# Editing a minibinder against a carboxymuconolactone decarboxylase-like protein

How can a small helical protein grip a surface that mixes acidic and basic side chains with exposed backbone and nonpolar patches? Covering a polar group strips away its water, so the binder has to offer a partner in return. That is the problem posed by this site on a carboxymuconolactone decarboxylase-like domain-containing protein from Pseudomonadota.

Target sequence: MSDLVPLSDADWPGGIADMLPGFAGRLDIYRVMAHHPRLLRAWSDLRQHVVVDTTLGLERSEVVILRTGVRHGSDYEWGHHVSRARKLGMAEARIASIKGPLEEMTPEDATLAGAVDALLERSRLTPAQQAGVEALVGREGMFDLMATVGFYTVLAFIANSAGLTLDANIRAELEKTPAP

Starting binder: SLEAQIRALIAELQEKRRQLQSAKDKLEAAEASANKDQALIARLKAEIARLQAIPYALPKQLGKLLYEWKESGEAEEETYEKLVEKVNEGNDVP

Computed backbone of the complex, before any changes:
Amino acid sequence: MSDLVPLSDADWPGGIADMLPGFAGRLDIYRVMAHHPRLLRAWSDLRQHVVVDTTLGLERSEVVILRTGVRHGSDYEWGHHVSRARKLGMAEARIASIKGPLEEMTPEDATLAGAVDALLERSRLTPAQQAGVEALVGREGMFDLMATVGFYTVLAFIANSAGLTLDANIRAELEKTPAP
Amino acid sequence: SLEAQIRALIAELQEKRRQLQSAKDKLEAAEASANKDQALIARLKAEIARLQAIPYALPKQLGKLLYEWKESGEAEEETYEKLVEKVNEGNDVP
């Protein structure tokens, strides 16, 4: 049994007390990361950019995140981000297609998911993939794609190693409307 | 008071969120236009970058104040939870 359990309020480290009412205390993955409070505080700056201020745009960011989560077998990331993609109004068939072959996605989604695959398999984009990604999301968006893949790879390592299950509210949503 | 400070900062945070969302909506519309106004697109991108470059100190400051307010024993639980929800609106994703 993993002892990387989400920290309770009672066990919350004093050095990040200010983070408890925010995102970090509201998501079990970050209650796990709180075992290393200095890491979590530094992480929050990157999270602000990657998750909130990304130049990818919200829907394209979800495509990258969903593909990354599928490739790592992270049910935690898949469940949370299916929930988010639904709130953004992404069609169920589009969300479902992210688990499958690139040729069954829209051309734009396939460009993004193909870039994720390349980064995870070979740690690089080909020149053609770089050009295609830049044409779609710009140079800053290409770097944000790379950063997003890395960010959610680290979260997948933590969630999978901890055996982390979905936060209760997301589990309840997915019981009513199962994830594709 | 802590509650008064918290409410004032939440109002400021909500206004910043509205301004940022308005700029993003305008950018989306400008990029979807058949007659793309590149000067407008560039200006909107700069505005978004400027608004995003302001430190995200408000949520951090609010986190500290909310924690202190709860620890003081003065915070009514339902009121506390409602204000926490406002701070975290749209931010409850990994």

Every structure and binding effect here is computed from predicted complexes rather than measured.

The 94-residue binder meets the target with helix 2, helix 3 and its C-terminal tail. Each candidate is made from, and compared with, the current lead, which is initially the starting design.

## Candidate 1: K24E+K60P+K64G+P94G

Problem: What does K24E+K60P+K64G+P94G do across helix 1, helix 2 and the tail?

Solution: Predicted binding is much weaker, and no reliable binding pose emerges. In the lead, binder Lys60 forms a salt bridge with target Asp45, while binder Pro94 rests against target Ile29, Tyr76 and His80. Losing these side chains and destabilizing helix 2 could both contribute.

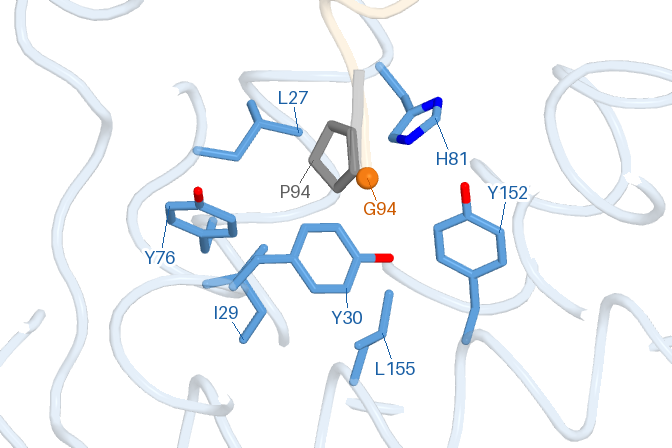
P94G near target Ile29, Tyr76 and Tyr152, with the old side chain gray, the new residue orange and target residues blue. Throughout, dashed lines are the polar contacts of just the one model drawn; some don't hold up in repeat predictions, and the text doesn't count them.

## Candidate 2: Y56W

Problem: How does Y56W, a larger aromatic ring on helix 2, fare?

Solution: Predicted binding is essentially unchanged, so the lead stays. Binder Tyr56 hydrogen-bonds to target Asp45 and lies against Asp45 and Gln48. Tryptophan keeps Gln48 but exchanges Asp45 for target Ser44, apparently an even trade.

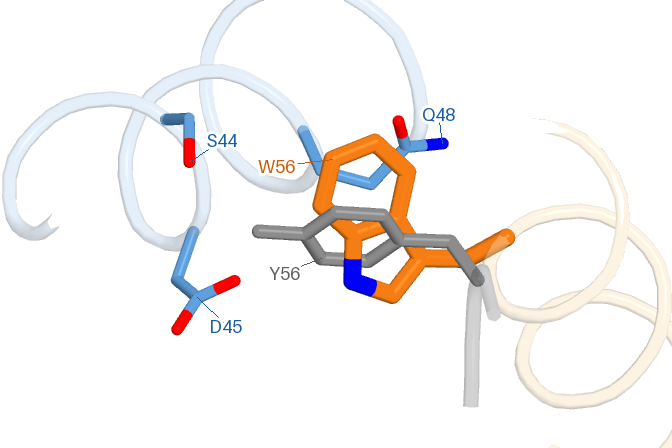
Y56W beside target Ser44, Asp45 and Gln48.

## Candidate 3: N88K

Problem: What follows when N88K places a positive charge on helix 3?

Solution: Predicted binding is sharply reduced, and the binder cannot be placed with confidence. Binder Asn88 hydrogen-bonds to the backbone of target Pro21 and Phe23. Lysine probably cannot reproduce that short amide's geometry, and its charge may repel target Arg26.

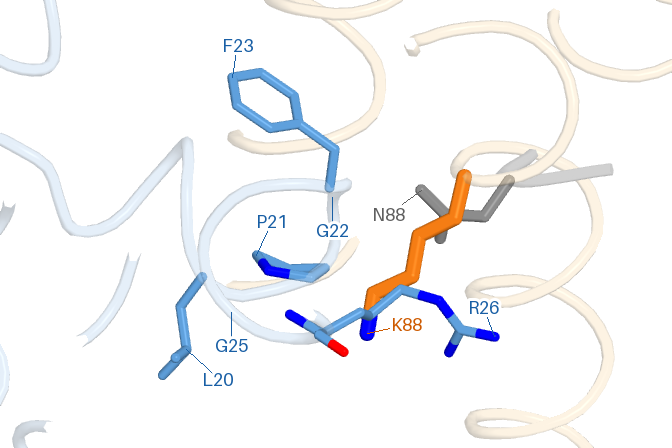
N88K, laid onto the earlier design's pose, near target Pro21, Gly22, Phe23 and Arg26.

## Candidate 4: K64M+L66I+Y67F+P94R

Problem: What is the effect of K64M+L66I+Y67F+P94R in helix 2 and the tail?

Solution: Predicted binding is far weaker, with no dependable pose. In the lead, binder Lys64, Leu66 and Tyr67 touch target Asp18, Pro21 and Ala17, respectively. Arginine may suit the largely nonpolar surroundings of binder position 94 poorly, but its effect is not isolated.

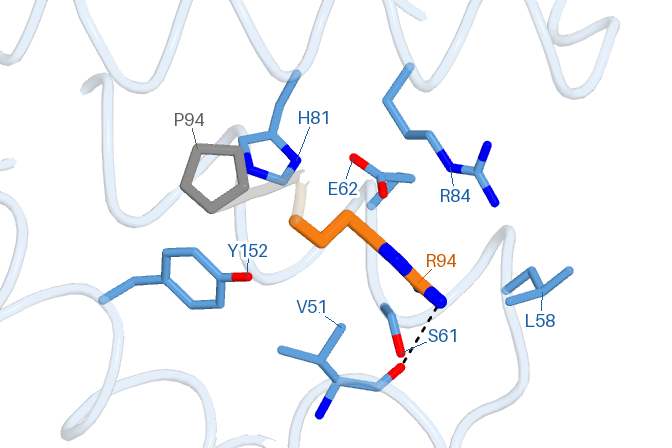
P94R near target Val51, His81, Arg84 and Tyr152.

## Candidate 5: K64P

Problem: What happens with K64P in helix 2?

Solution: The edit reduces predicted binding. Proline touches target Asp18 just as lysine does, so contacts do not explain the loss. A likely cause is helix strain, since proline lacks the backbone NH needed for helical hydrogen bonding.

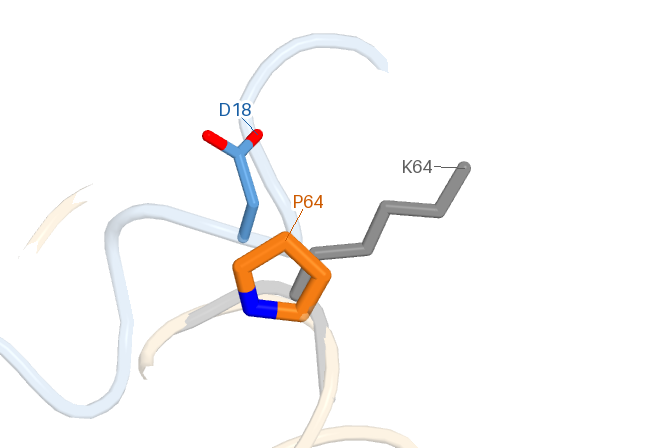
K64P beside target Asp18.

## Candidate 6: P55T

Problem: How does P55T, earlier in the same helix, compare?

Solution: Predicted binding is much stronger, and this becomes the current lead. Neither proline nor threonine at binder position 55 makes a lasting target contact. Restoring a backbone NH may steady the helix that presents binder Gln52 and Tyr56.

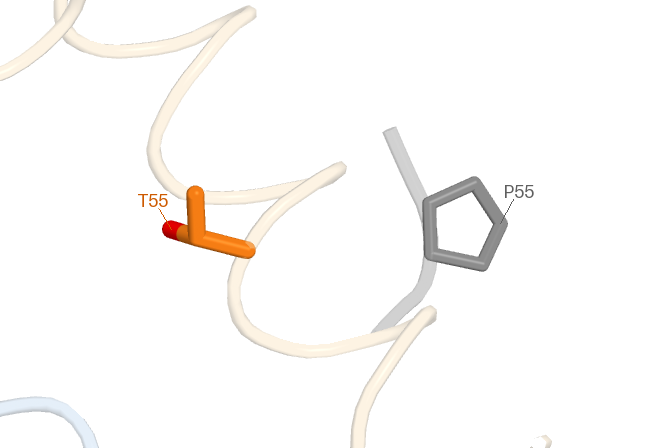
P55T, with the old binder laid onto the new pose and no target residue close enough to draw.

## Candidate 7: G63N

Problem: Does G63N, which adds a side chain to helix 2, matter?

Solution: Predicted binding stays about level, and the edit is not kept. Binder Gly63 only grazes target Asp18 and Pro21. Asparagine settles against Pro21, as does binder Tyr67, showing that added contact need not bring a predicted gain.

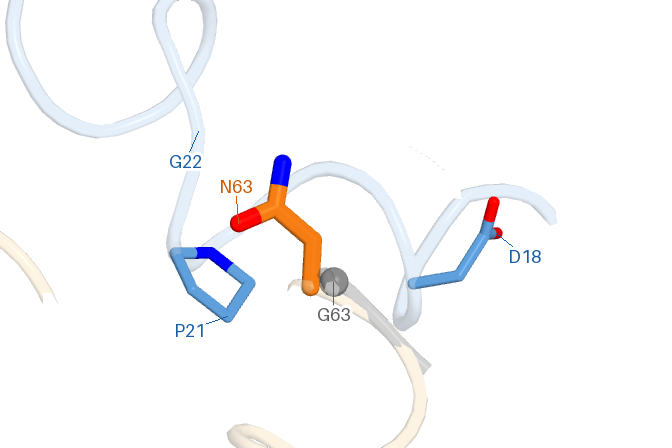
G63N near target Asp18, Pro21 and Gly22.

## Candidate 8: D92F

Problem: What comes of D92F, exchanging an acid for an aromatic ring in the tail?

Solution: Predicted binding is weaker. Binder Asp92 forms a salt bridge with target Arg26, whereas phenylalanine only lies against target Phe23 and Arg26. Binder Glu81 gains a bridge to that arginine, but binder Val84 and Asn88 lose contact with it. The new interactions apparently fail to replace the old.

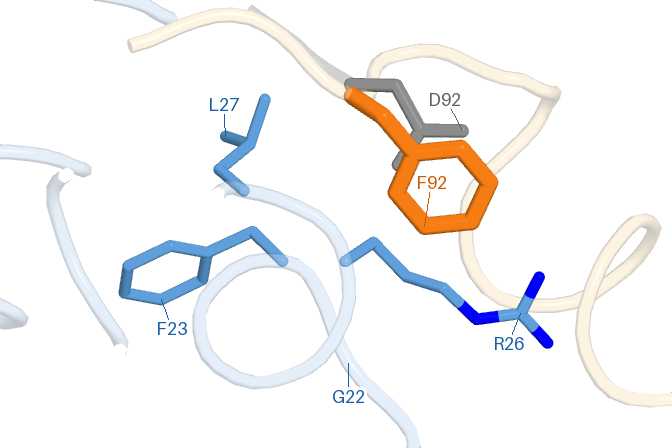
D92F near target Phe23, Arg26 and Leu27.

## Candidate 9: Y56F+N88M

Problem: What does Y56F+N88M do by making helices 2 and 3 less polar?

Solution: Predicted binding is reduced. Both new side chains still touch the target, but binder Phe56 loses the hydrogen bond to target Asp45, and binder Met88 loses those to the backbone of target Pro21 and Phe23. The N88K result makes position 88 a plausible cause, though this pair cannot prove it.

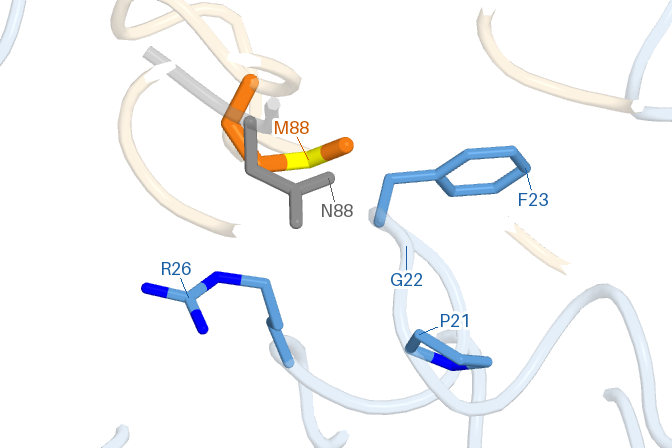
N88M beside target Pro21, Gly22, Phe23 and Arg26.

## Candidate 10: R50V+T55I+L62G+E68Q

Problem: How does the lead respond to R50V+T55I+L62G+E68Q, all in helix 2?

Solution: Predicted binding is greatly reduced. None of these positions holds a steady target contact before or after. In the binder's tail, Val93 gains target Val51 and Pro94 loses target Ile29, which hardly explains the drop. Replacing leucine with glycine may loosen the fold, though any of the edits could contribute.

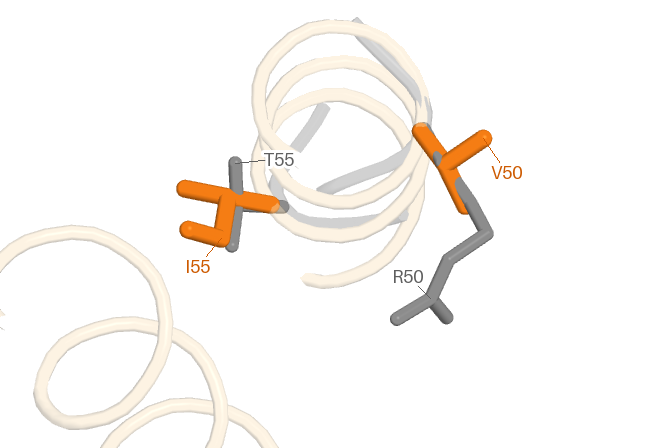
T55I and R50V, with no target residue near enough to draw.

## Candidate 11: Q52M+K64L+L66Y+D92N

Problem: What results from Q52M+K64L+L66Y+D92N in helix 2 and the tail?

Solution: The result is much weaker predicted binding. The edited helix positions keep their target neighbors, but binder Asn92 offers target Arg26 a hydrogen bond in place of a salt bridge. Binder Val84 also leaves Arg26, and binder Asn88 loses its bond to the backbone of target Phe23. Erosion of this network is a plausible cause.

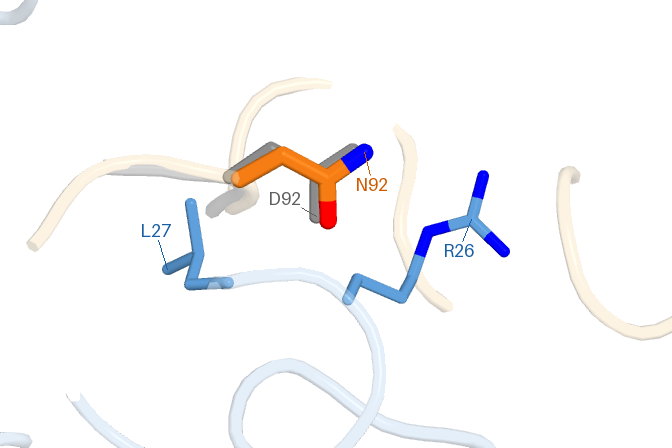
D92N beside target Arg26 and Leu27.

## Candidate 12: Y56L+P94V

Problem: How do the branched side chains of Y56L+P94V fare in helix 2 and the tail?

Solution: Predicted binding is about the same, so the lead stands. Binder Leu56 touches target Gln48 but cannot hydrogen-bond to target Asp45, which now pairs with binder Lys60. Binder Val94 keeps proline's contacts, adds target Leu27 and bonds through its backbone to target His81. Gains and losses may cancel.

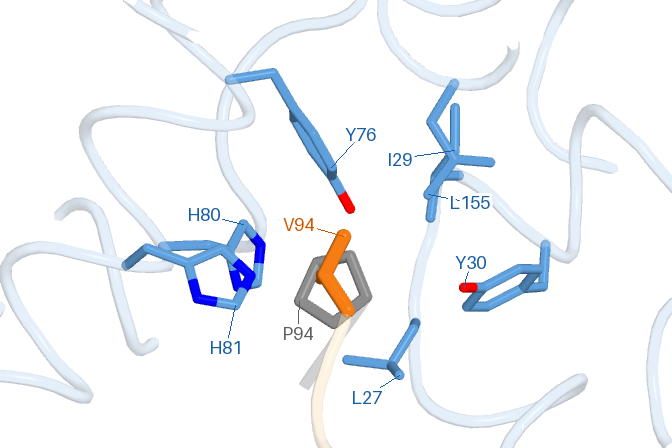
P94V among target Leu27, Ile29, Tyr76, His80 and His81.

## Candidate 13: Y56W+K64A

Problem: What does Y56W+K64A do on helix 2?

Solution: Predicted binding is improved, and both edits join P55T in the current lead. Binder Trp56 contacts target Ser44 and Gln48, this time keeping the hydrogen bond to Asp45. Binder Lys60 gains a salt bridge to Asp45, and binder Tyr67 reaches target Pro21.

Binder Ala64, like the lysine it replaces, only brushes target Asp18, but may favor the helix. Since Y56W alone makes no difference in the starting design, the gain could reflect alanine, the Thr55 background or their combination with tryptophan.

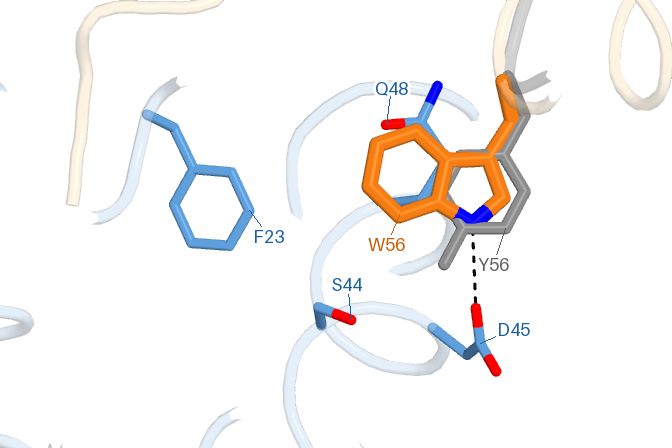
Y56W near target Phe23, Ser44, Asp45 and Gln48.

## Candidate 14: E85D

Problem: What changes when E85D shortens an acid on helix 3?

Solution: Predicted binding is effectively unchanged, and the lead keeps glutamate. Binder Glu85 scarcely reaches target Arg26, while aspartate forms a salt bridge with it. Another acid may add little because binder Asp92 already pairs with that arginine.

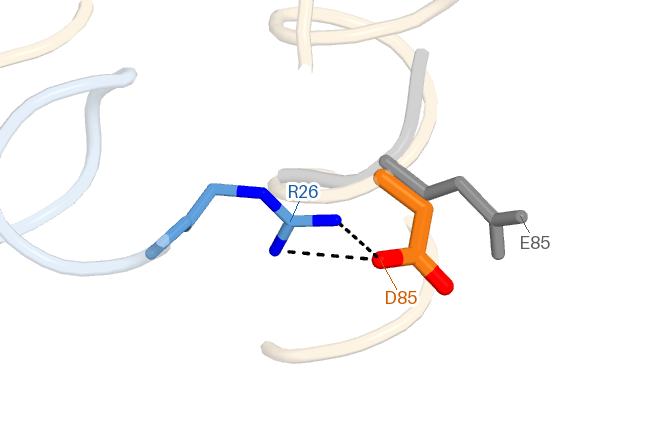
E85D beside target Arg26.

## Candidate 15: I10V+P59Q+E78S+N91Q

Problem: How does I10V+P59Q+E78S+N91Q, spanning all three helices and the tail, compare?

Solution: Predicted binding is stronger, making this the current lead. Binder Gln91 keeps the backbone hydrogen bond to target Arg47, binder Gln59 skims target Gln48, and binder positions 10 and 78 make no steady contact.

The tail's contacts shift: Val93 gains target Val51, while Pro94 trades target Ile29 for Leu27 and adds a backbone bond to target His81. Removing another helix 2 proline may help, but no edit can be credited alone.

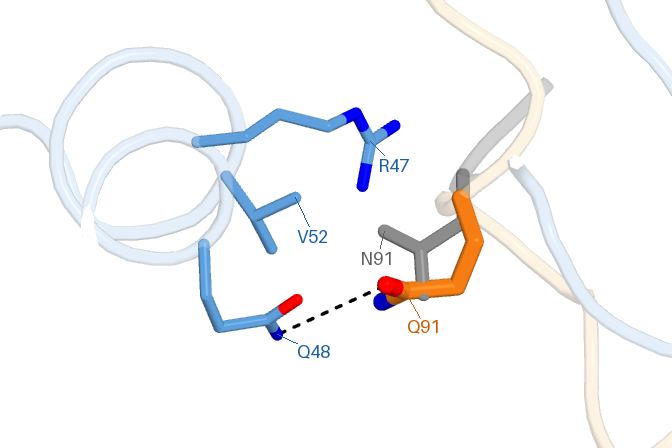
N91Q near target Arg47, Gln48 and Val52.

## Candidate 16: Q52I+Q59F+N88D+Q91E

Problem: What happens when Q52I+Q59F+N88D+Q91E replaces amides with nonpolar and acidic groups?

Solution: Predicted binding is far weaker. Binder Asp88 and Glu91 form salt bridges with target Arg26 and Arg47, and binder Phe59 meets target Phe23. However, position 88 loses its hydrogen bonds to the target backbone, and binder Lys60, Glu85 and Asp92 lose their salt bridges. The new charge pairs seem not to repay these losses.

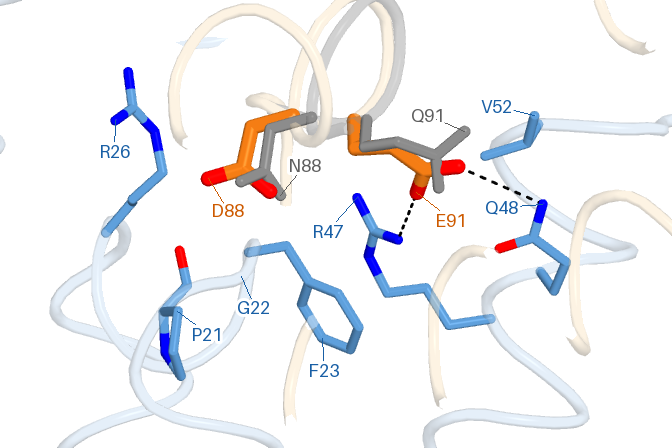
N88D and Q91E near target Pro21, Phe23, Arg26, Arg47 and Gln48.

## Candidate 17: Q52R+W56H+Q59K+Y67F

Problem: What is the effect of Q52R+W56H+Q59K+Y67F, which makes helix 2 more positive?

Solution: Predicted binding is strongly reduced. Binder Arg52 gains a salt bridge to target Asp53, and binder His56 and Lys59 hydrogen-bond to target Gln48, while binder Phe67 keeps tyrosine's contacts. Tryptophan's contacts with target Ser44 and Asp45 disappear, as do the tail contacts gained in candidate 15. These losses may outweigh the new polar bonds.

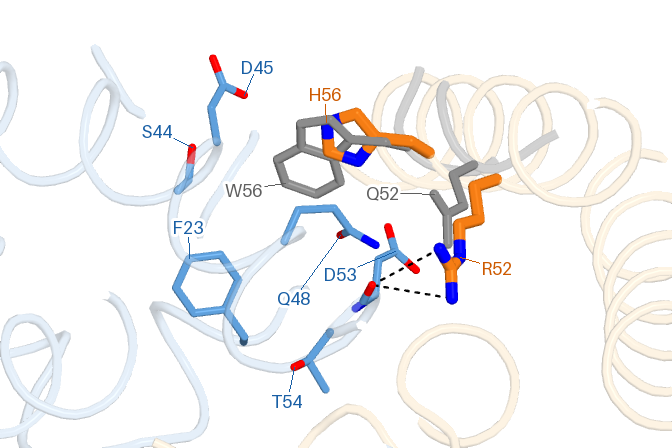
W56H and Q52R near target Ser44, Asp45, Gln48 and Asp53.

## The resulting design

Candidate 15 is the best overall. It carries I10V+P55T+Y56W+P59Q+K64A+E78S+N91Q, and its predicted binding is much stronger than the starting design's, with a confidently modelled interface.

Final sequence: SLEAQIRALVAELQEKRRQLQSAKDKLEAAEASANKDQALIARLKAEIARLQAITWALQKQLGALLYEWKESGEAEESTYEKLVEKVNEGQDVP

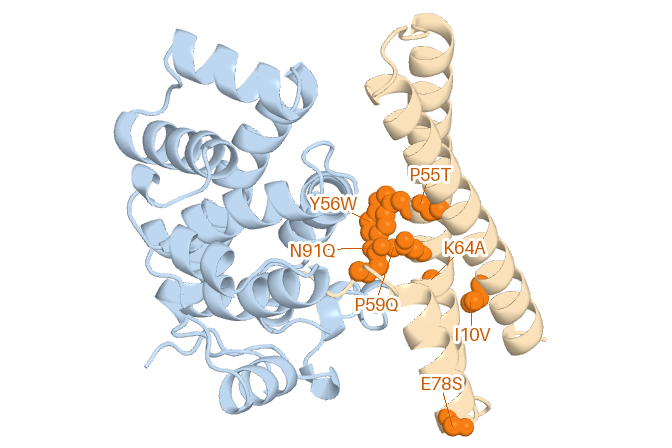
The whole final complex, with the target pale blue, the binder pale orange and side chains that differ from the start as orange spheres.

## What this target wants from a binder

On helix 3, the predictions favor asparagine at binder position 88, where its short amide bonds to the backbone of target Pro21 and Phe23. They also favor an acid at binder position 92 to pair with target Arg26, accompanied by binder Glu85.

In the tail, the backbones of binder Gln91 and Val93 bond to target Arg47. A compact nonpolar residue, proline or apparently valine, suits binder position 94 beside target Leu27, Tyr76 and His80.

On helix 2, the favored arrangement sets binder Trp56 against target Ser44, Asp45 and Gln48, with binder Lys60 pairing with Asp45. Binder Gln52 meets target Asp53, while the nonpolar surfaces of binder Leu66 and Tyr67 cover target Ala17, Leu20 and Pro21.

The predictions argue against adding proline, and possibly glycine, to helix 2, and against trading established hydrogen bonds and salt bridges for extra bulk or charge. They appear to reward a well-formed helix even at positions with no steady target contact.